User: The target is a DinB-like domain-containing protein from Mucilaginibacter: MMKDYFTRLFQYDLHANQLILKAIRSTGNPQQSILLFGHLLAAQQRWLARCEYSTAPEVEIFPKAETIPFEEVLADNHNRWITYLNTTDDDDFDKTITYKTTAGVEFSDKLVDMITQVTNHGTHHRAQIGQQLKLVGVERLPATDYIHFIRN

The starting design is a 71-residue minibinder: PRAEIERTIREVAADLKAGRNVLEAQVRFQKLLMDHVEKYADEIRALIRKYAGDNGAVASMLEGDVDSFLQ

Predicted complex (target, then binder):
Amino acid sequence: MMKDYFTRLFQYDLHANQLILKAIRSTGNPQQSILLFGHLLAAQQRWLARCEYSTAPEVEIFPKAETIPFEEVLADNHNRWITYLNTTDDDDFDKTITYKTTAGVEFSDKLVDMITQVTNHGTHHRAQIGQQLKLVGVERLPATDYIHFIRN
Amino acid sequence: PRAEIERTIREVAADLKAGRNVLEAQVRFQKLLMDHVEKYADEIRALIRKYAGDNGAVASMLEGDVDSFLQ
Repeated sequence: MMKDYFTRLFQYDLHANQLILKAIRSTGNPQQSILLFGHLLAAQQRWLARCEYSTAPEVEIFPKAETIPFEEVLADNHNRWITYLNTTDDDDFDKTITYKTTAGVEFSDKLVDMITQVTNHGTHHRAQIGQQLKLVGVERLPATDYIHFIRN
Repeated sequence: PRAEIERTIREVAADLKAGRNVLEAQVRFQKLLMDHVEKYADEIRALIRKYAGDNGAVASMLEGDVDSFLQ
């Protein structure tokens, strides 16, 4: 049940990220949007490492994104998240994970909330990327709302 | 960088509270966070309280952005 819900949520997240990446590319890769999209992808990796290993991830919060092969990383992040969800027991989603950041700060969160954070974080930054694209003249942004994905 | 951070937050908060240049102010704040939030998060939060604390909607929006950029 929870596994199926999160699988659908990550299918949405992939779709929305593919749409926003296409918009970034069509606009000529504005630097601010490239860097923020890199941060979005890095967060997917950091949160997965926290869920899997309870340790500080090696990935920078703000990577140098100009050299990242975004399409490959986006697909790889998605496949790794789907694999994690498929191997997670339904009883584990309500369990608490204790993890440390790179700075050594310790946090304890329920797994369900850590996973939910990933897609909410992506939604937040996609909206900001949309604002950046509007400022440089994009007239029509892709429809990245979750409910739009579900209806179509 | 602290003086530039403070000037940016003061100007962004003023624009947002006035409903002036809202898109530009939001994007400018996103750039400030991209450049400085990892090192200066506490100072940025204090400056948001200083310049936007009298407008809960503006303060909450800017604080939410700080939180998001640190994840």

How does it sit?

Model: Every structure and outcome here is a computed prediction, untested by experiment. The binder's second helix lies against target Q131, Q132 and L135 and extends to L35, L36 and F62. Its third helix meets target H121, H124, H125 and Q128.

User: Binder S68 hydrogen-bonds to target H121 and H125, while F69 rests against L36, F62, H125 and Q128. What do S68→Y and F69→M do?

Model: They are predicted to boost binding and become the baseline. Y68 retains backbone hydrogen bonds to H121 and H125 and lies against H121 and H124, while M69 keeps all but Q128. The ring may cover the histidines better, though either substitution could be responsible.

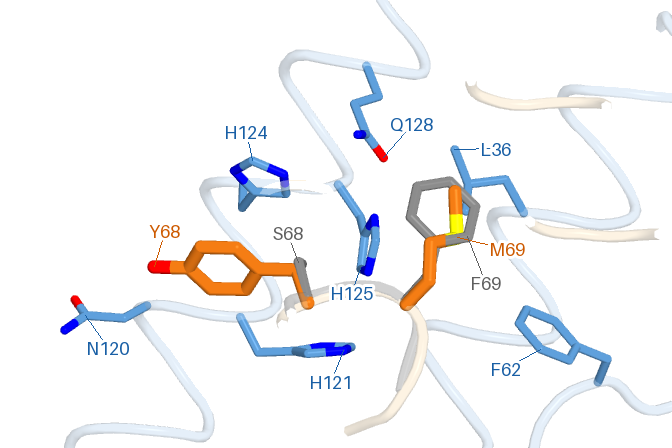
S68→Y and F69→M near target H121, H124, H125 and F62, with old side chains gray, new ones orange and target residues blue. Throughout, dashed lines are the polar contacts of just the one model drawn; the text follows the consensus of the predictions, so the two can differ.

User: And E24→D with Q26→L? Binder E24 touches target L135, and Q26 hydrogen-bonds to Q131.

Model: This mutant scores below the baseline. Both new residues only graze those partners, probably because aspartate is shorter and leucine's side chain cannot hydrogen-bond.

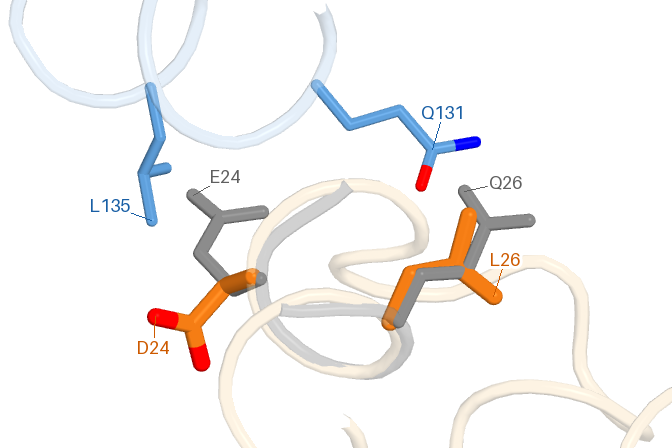
E24→D and Q26→L beside target L135 and Q131.

User: Binder V27 nestles against target Q131, Q132 and L135; Q30 hydrogen-bonds to Q131 and Q132. What about V27→I with Q30→E?

Model: They are expected to reduce affinity sharply. E30 bonds to Q128 and Q132, but positions 26, 27 and 30 all lose Q131. Extra bulk or the missing amide donor may disrupt that polar network.

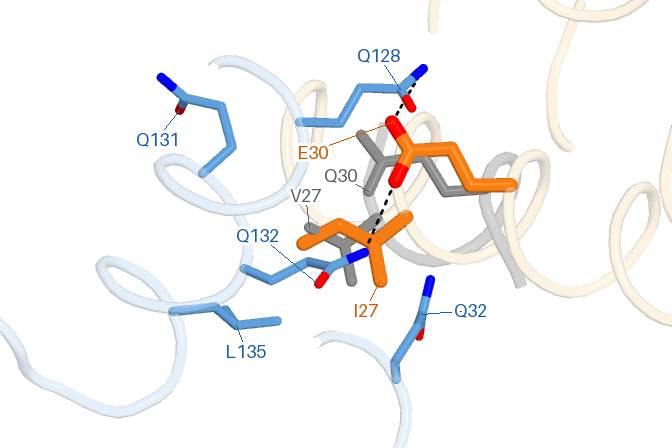
V27→I and Q30→E among target Q128, Q131, Q132 and L135.

User: Binder L33 brushes target F62, and E38 contacts I61 and F62. How do L33→F and E38→Y fare?

Model: The pair is predicted to be highly damaging. F33 has no lasting target contact, and Y38 keeps only I61. The rings may fit poorly, but these small losses hardly explain the drop.

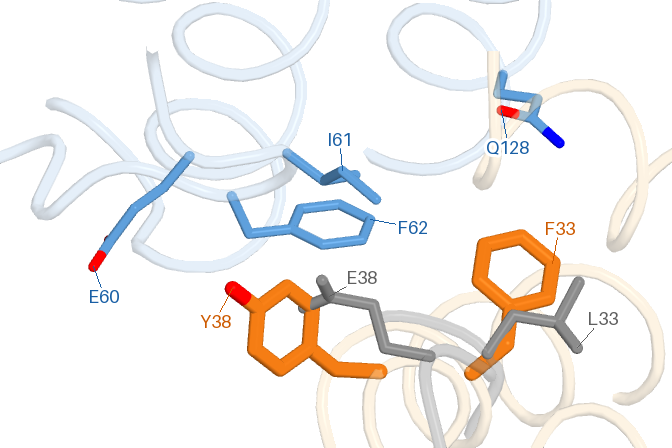
L33→F and E38→Y near target I61 and F62.

User: Take K31→R and Y68→R. Binder K31 skims target Q32, and Y68 covers H121 and H124.

Model: This scores far below the baseline. R31 settles against Q32 and R68 hydrogen-bonds to H124, but side-chain packing on H121 disappears. Arginine may be a poor replacement for a ring there.

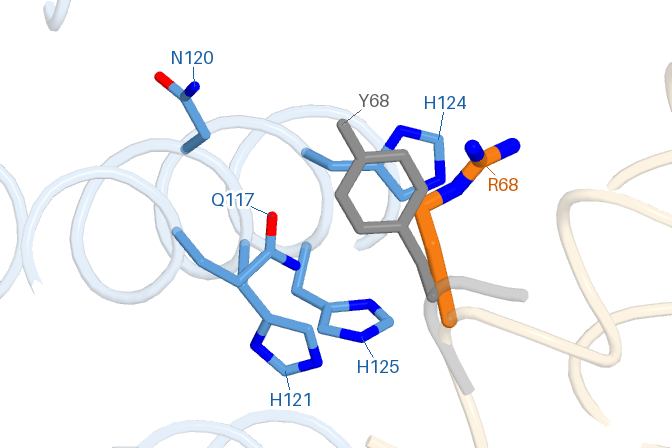
Y68→R near target H121, H124 and H125.

User: What of L33→K with L70→Y? These binder leucines only graze target F62 and I61, respectively.

Model: They are predicted to diminish binding greatly. K33 brushes Q128 and Y70 sits clear. Binder Q71 gains a backbone bond to W47, but V37 loses F62 and Y68 loses its backbone bonds. The substitutions may disturb the binder's own helix packing.

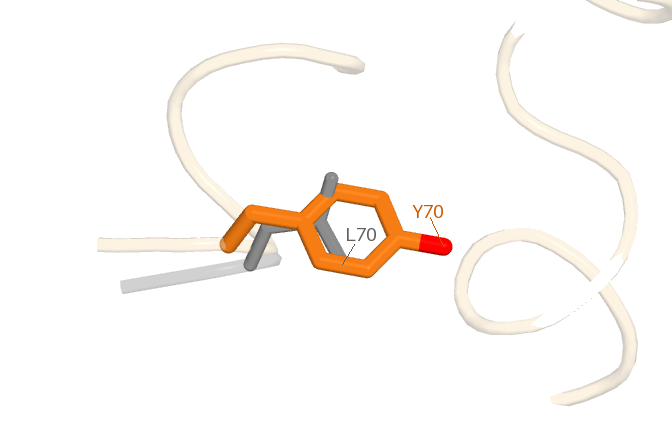
L70→Y, with no target residue close enough to draw.

User: Consider V27→A, Y68→L and Q71→N. Binder V27 sits against target Q131, Q132 and L135, Y68 against H121 and H124, and Q71 against H121.

Model: The set is predicted to be strongly deleterious. No reliable binding arrangement emerges, so new contacts cannot be read. Shrinking side chains on both helices plausibly removes too much support.

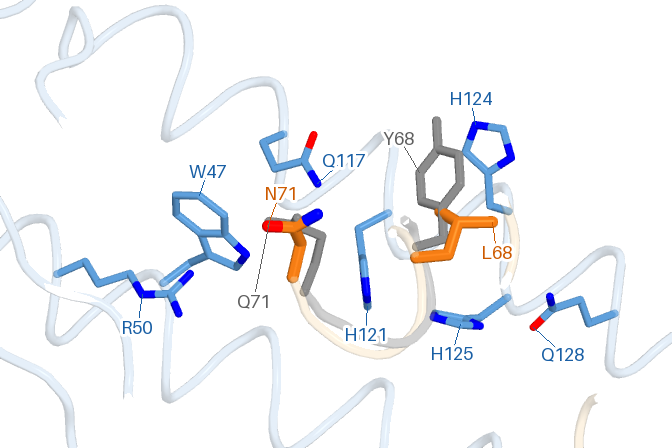
Y68→L and Q71→N near target H121, H124 and H125.

User: How about Q26→L, Q30→T and M34→H? The binder glutamines hydrogen-bond to target Q131, Q30 also to Q132, and M34 contacts L35, L36 and F62.

Model: They are expected to reduce affinity. L26 touches Q131 without bonding, T30 makes only faint contacts, and H34 loses L36. Binder V27 and D65 also lose bonds to Q32 and Q128. A thinner polar network is a likely cause.

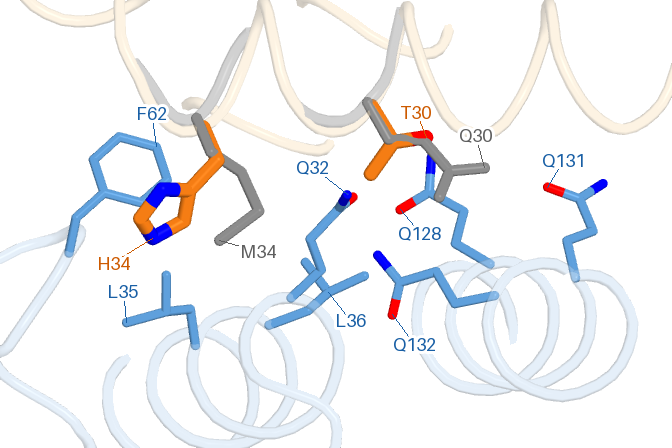
Q30→T and M34→H near target L36, F62, Q131 and Q132.

User: Binder A59 and E63, in the third helix, have no stable target contact. What happens with A59→R and E63→L?

Model: They are predicted to be beneficial and join the baseline. Neither new residue engages the target, so contacts do not explain the gain; an effect on the binder's fold is possible.

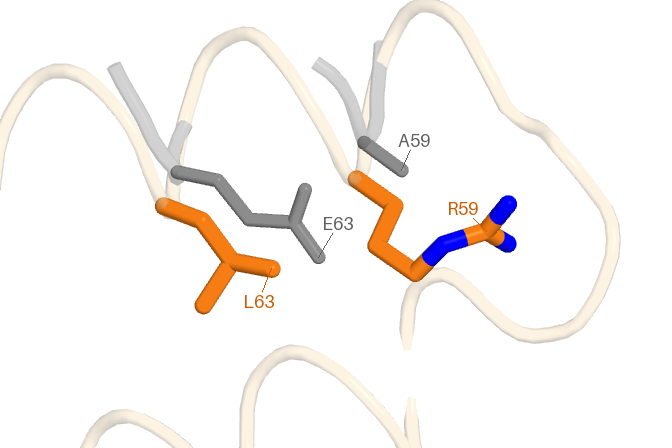
A59→R and E63→L, with no target residue within drawing range.

User: And E24→R with V37→A? Binder E24 leans on target L135, and V37 on F62.

Model: The pair is predicted to be neutral and is not kept. R24 skims L135, A37 loses F62 and binder E38 loses I61, while M69 gains a backbone bond to H39. The lost contacts may be dispensable or compensated.

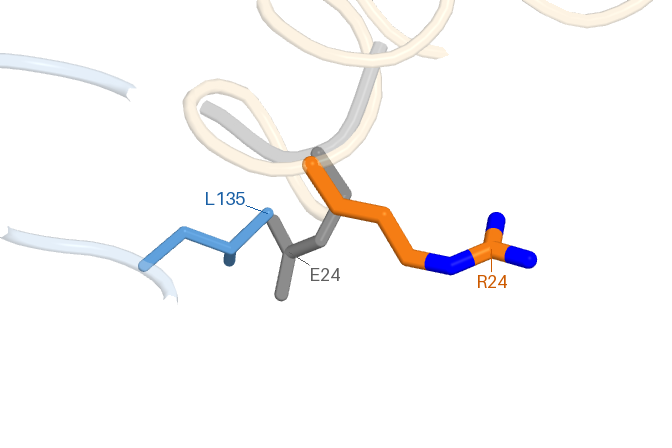
E24→R beside target L135.

User: Binder D65 hydrogen-bonds to target H124 and Q128, and Y68 lies on H121 and H124. What do D65→T and Y68→H give?

Model: The mutant scores far below the baseline. T65 loses those bonds, and H68 no longer packs against H121. Threonine probably lacks the reach and charge that suit this spot, while the smaller ring covers less.

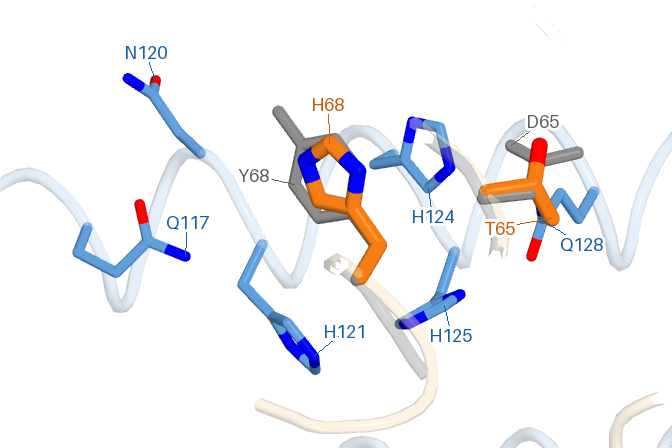
D65→T and Y68→H near target H121, H124 and Q128.

User: Suppose D65→T comes with Q30→L and Y68→F, again altering the binder residues facing the histidines, plus Q30's link to target Q131 and Q132?

Model: That is expected to reduce affinity greatly. L30 merely touches Q128, T65 grazes it, and F68 contacts H121, H124 and H125 without backbone bonds. Hydrogen bonds vanish at every substituted site, suggesting packing alone cannot replace them.

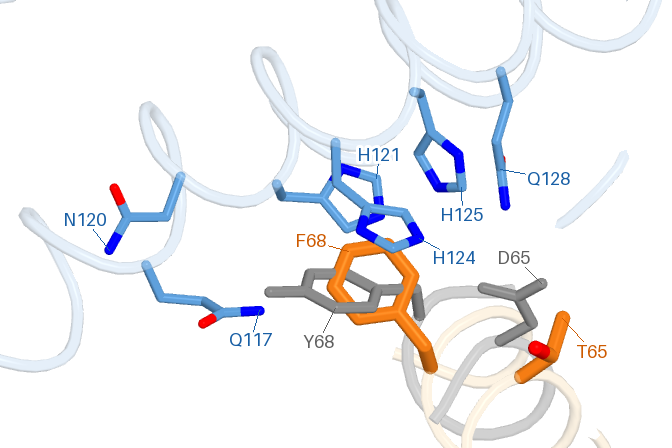
D65→T and Y68→F near target H121, H124, H125 and Q128.

User: What about L33→A with M69→P? Binder L33 skims target F62; M69 contacts L36, F62 and H125.

Model: They are predicted to be severely damaging. A33 still skims F62, P69 loses L36, and neighboring Y68 loses its backbone bonds to H121 and H125. Proline may distort the helix end, and alanine may loosen the binder's interior.

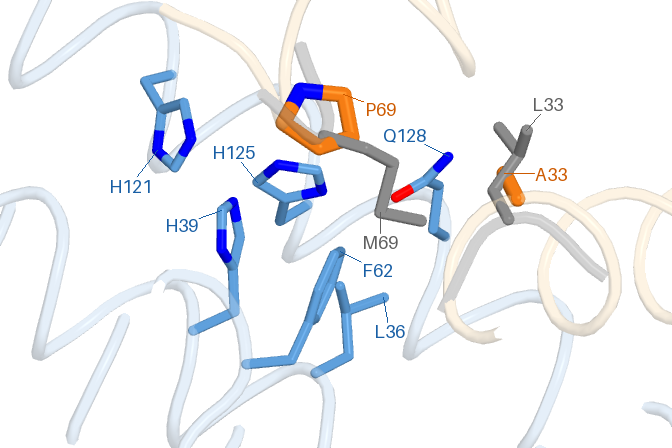
L33→A and M69→P near target L36, F62 and H125.

User: Take M34→Q, E38→L and L70→S. Binder M34 contacts target Q32, L35, L36 and F62, E38 touches I61, and L70 brushes it.

Model: These are predicted to be advantageous and enter the baseline. Q34 hydrogen-bonds to Q32 and Q132 while touching L36, L38 lies against I61 and F62, and S70 still brushes I61. Binder K31 also settles against Q32. An amide among glutamines and a leucine on the hydrophobic loop both seem apt, though their effects are not separated.

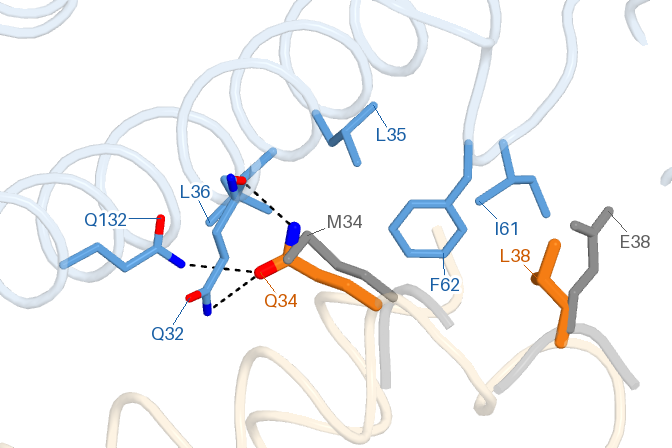
M34→Q and E38→L near target Q32, I61, F62 and Q132.

User: And M69→H with Q71→T? Binder M69 rests on target L36, F62 and H125, and Q71 now hydrogen-bonds to Q117.

Model: They are predicted to diminish binding. H69 loses L36, and T71 trades the Q117 bond for glancing contacts. Both may lack the necessary reach.

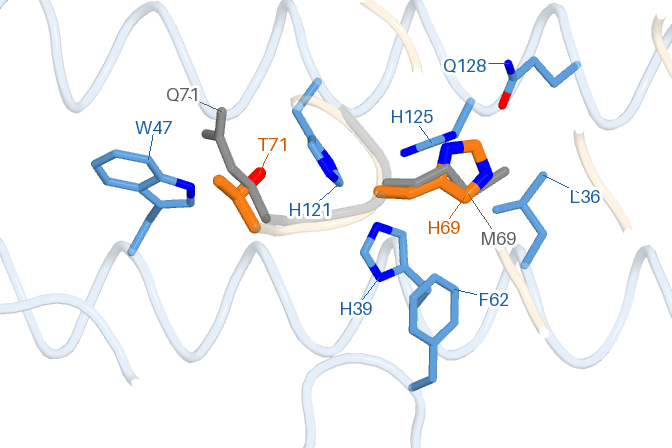
M69→H and Q71→T near target L36, F62 and H125.

User: Binder K31 touches target Q32, and D65 bonds to H124 and Q128. How do K31→E and D65→Q fare?

Model: Their mutant scores far below the baseline. The binder adopts a different pose, with E31 forming a salt bridge to R50 and Q65 bonding to H39. Reversing one charge and removing another may destabilize the original arrangement.

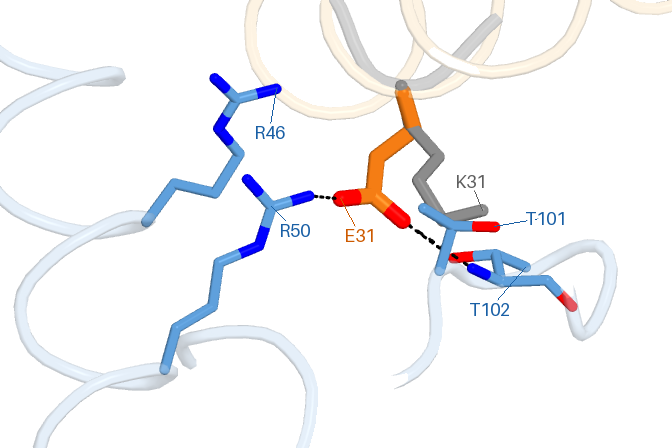
K31→E near target R46, R50, T101 and T102, with the old binder overlaid on the new pose.

User: What of K31→H, facing target Q32, with M69→E, where binder methionine meets L36, F62 and H125?

Model: The combination is predicted to be strongly deleterious. H31 keeps Q32, but E69 loses L36, and binder V27 and D65 lose bonds to Q32 and Q128. A carboxylate probably suits this partly hydrophobic pocket poorly.

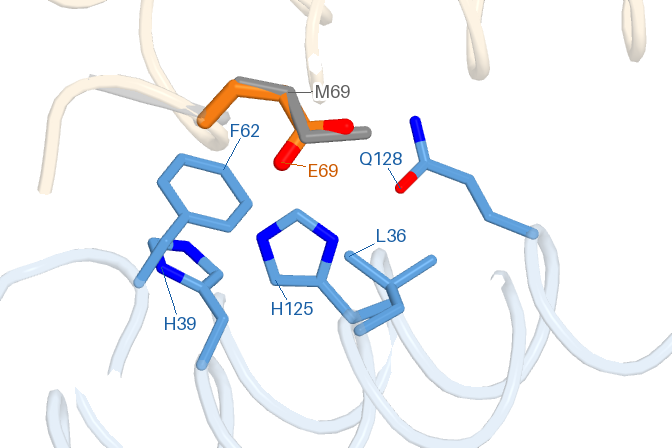
M69→E near target L36, F62 and H125.

User: Binder Q34 hydrogen-bonds to target Q32 and Q132, and Q71 to Q117. What do Q34→E and Q71→H do?

Model: They are expected to reduce affinity. E34 still bonds to Q132 but only touches Q32, and H71 loses Q117. Glutamate cannot donate a hydrogen bond to Q32's backbone, which may contribute.

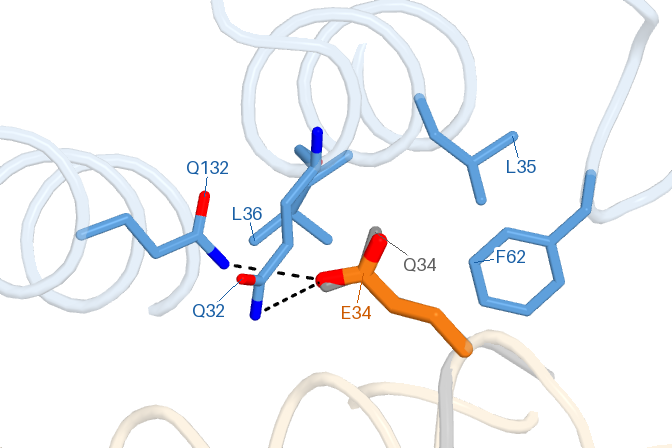
Q34→E near target Q32 and Q132.

User: And Q34→Y with Q71→Y, replacing those same hydrogen-bonding glutamines?

Model: This scores below the baseline. Y34 lies against L35 and F62 without hydrogen bonds, Y71 loses Q117, and binder K31 loses Q32. Aromatic bulk apparently does not make up for the amides.

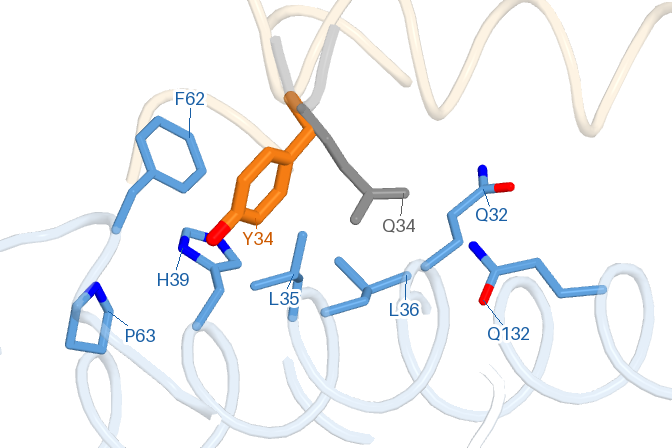
Q34→Y near target Q32, L35, F62 and Q132.

User: Which design comes out best, and what does this target want?

Model: The best carries M34→Q, E38→L, A59→R, E63→L, S68→Y, F69→M and L70→S. It scores far above the start, with a confidently predicted interface: PRAEIERTIREVAADLKAGRNVLEAQVRFQKLLQDHVLKYADEIRALIRKYAGDNGAVRSMLLGDVDYMSQ

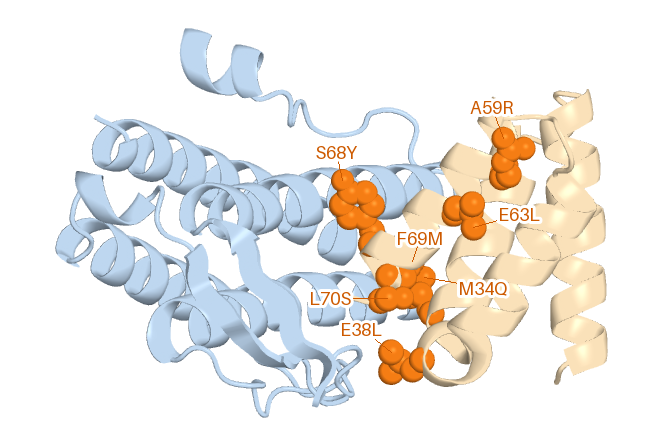
The whole final complex, with the target pale blue, the binder pale orange and changed side chains as orange spheres.

Since substitutions come in groups, individual preferences are inferences. On the second helix, the predictions favor glutamines at binder positions 26, 30 and 34, bonding to target Q131, Q132 and Q32. Hydrophobic residues flank them: L23 and V27 against L135, and L38 against I61 and F62.

On the third helix and tail, they favor D65 bonding to H124 and Q128, Y68 covering the histidines, flexible, nonpolar M69 reaching L36 and F62, and Q71 bonding to Q117. R59 and L63 are favored as a pair without touching the target, while positions 24 and 37 appear more forgiving.

The predictions argue against removing the glutamine amides, replacing D65, Y68 or the barely contacting L33, and putting proline or polar side chains at position 69.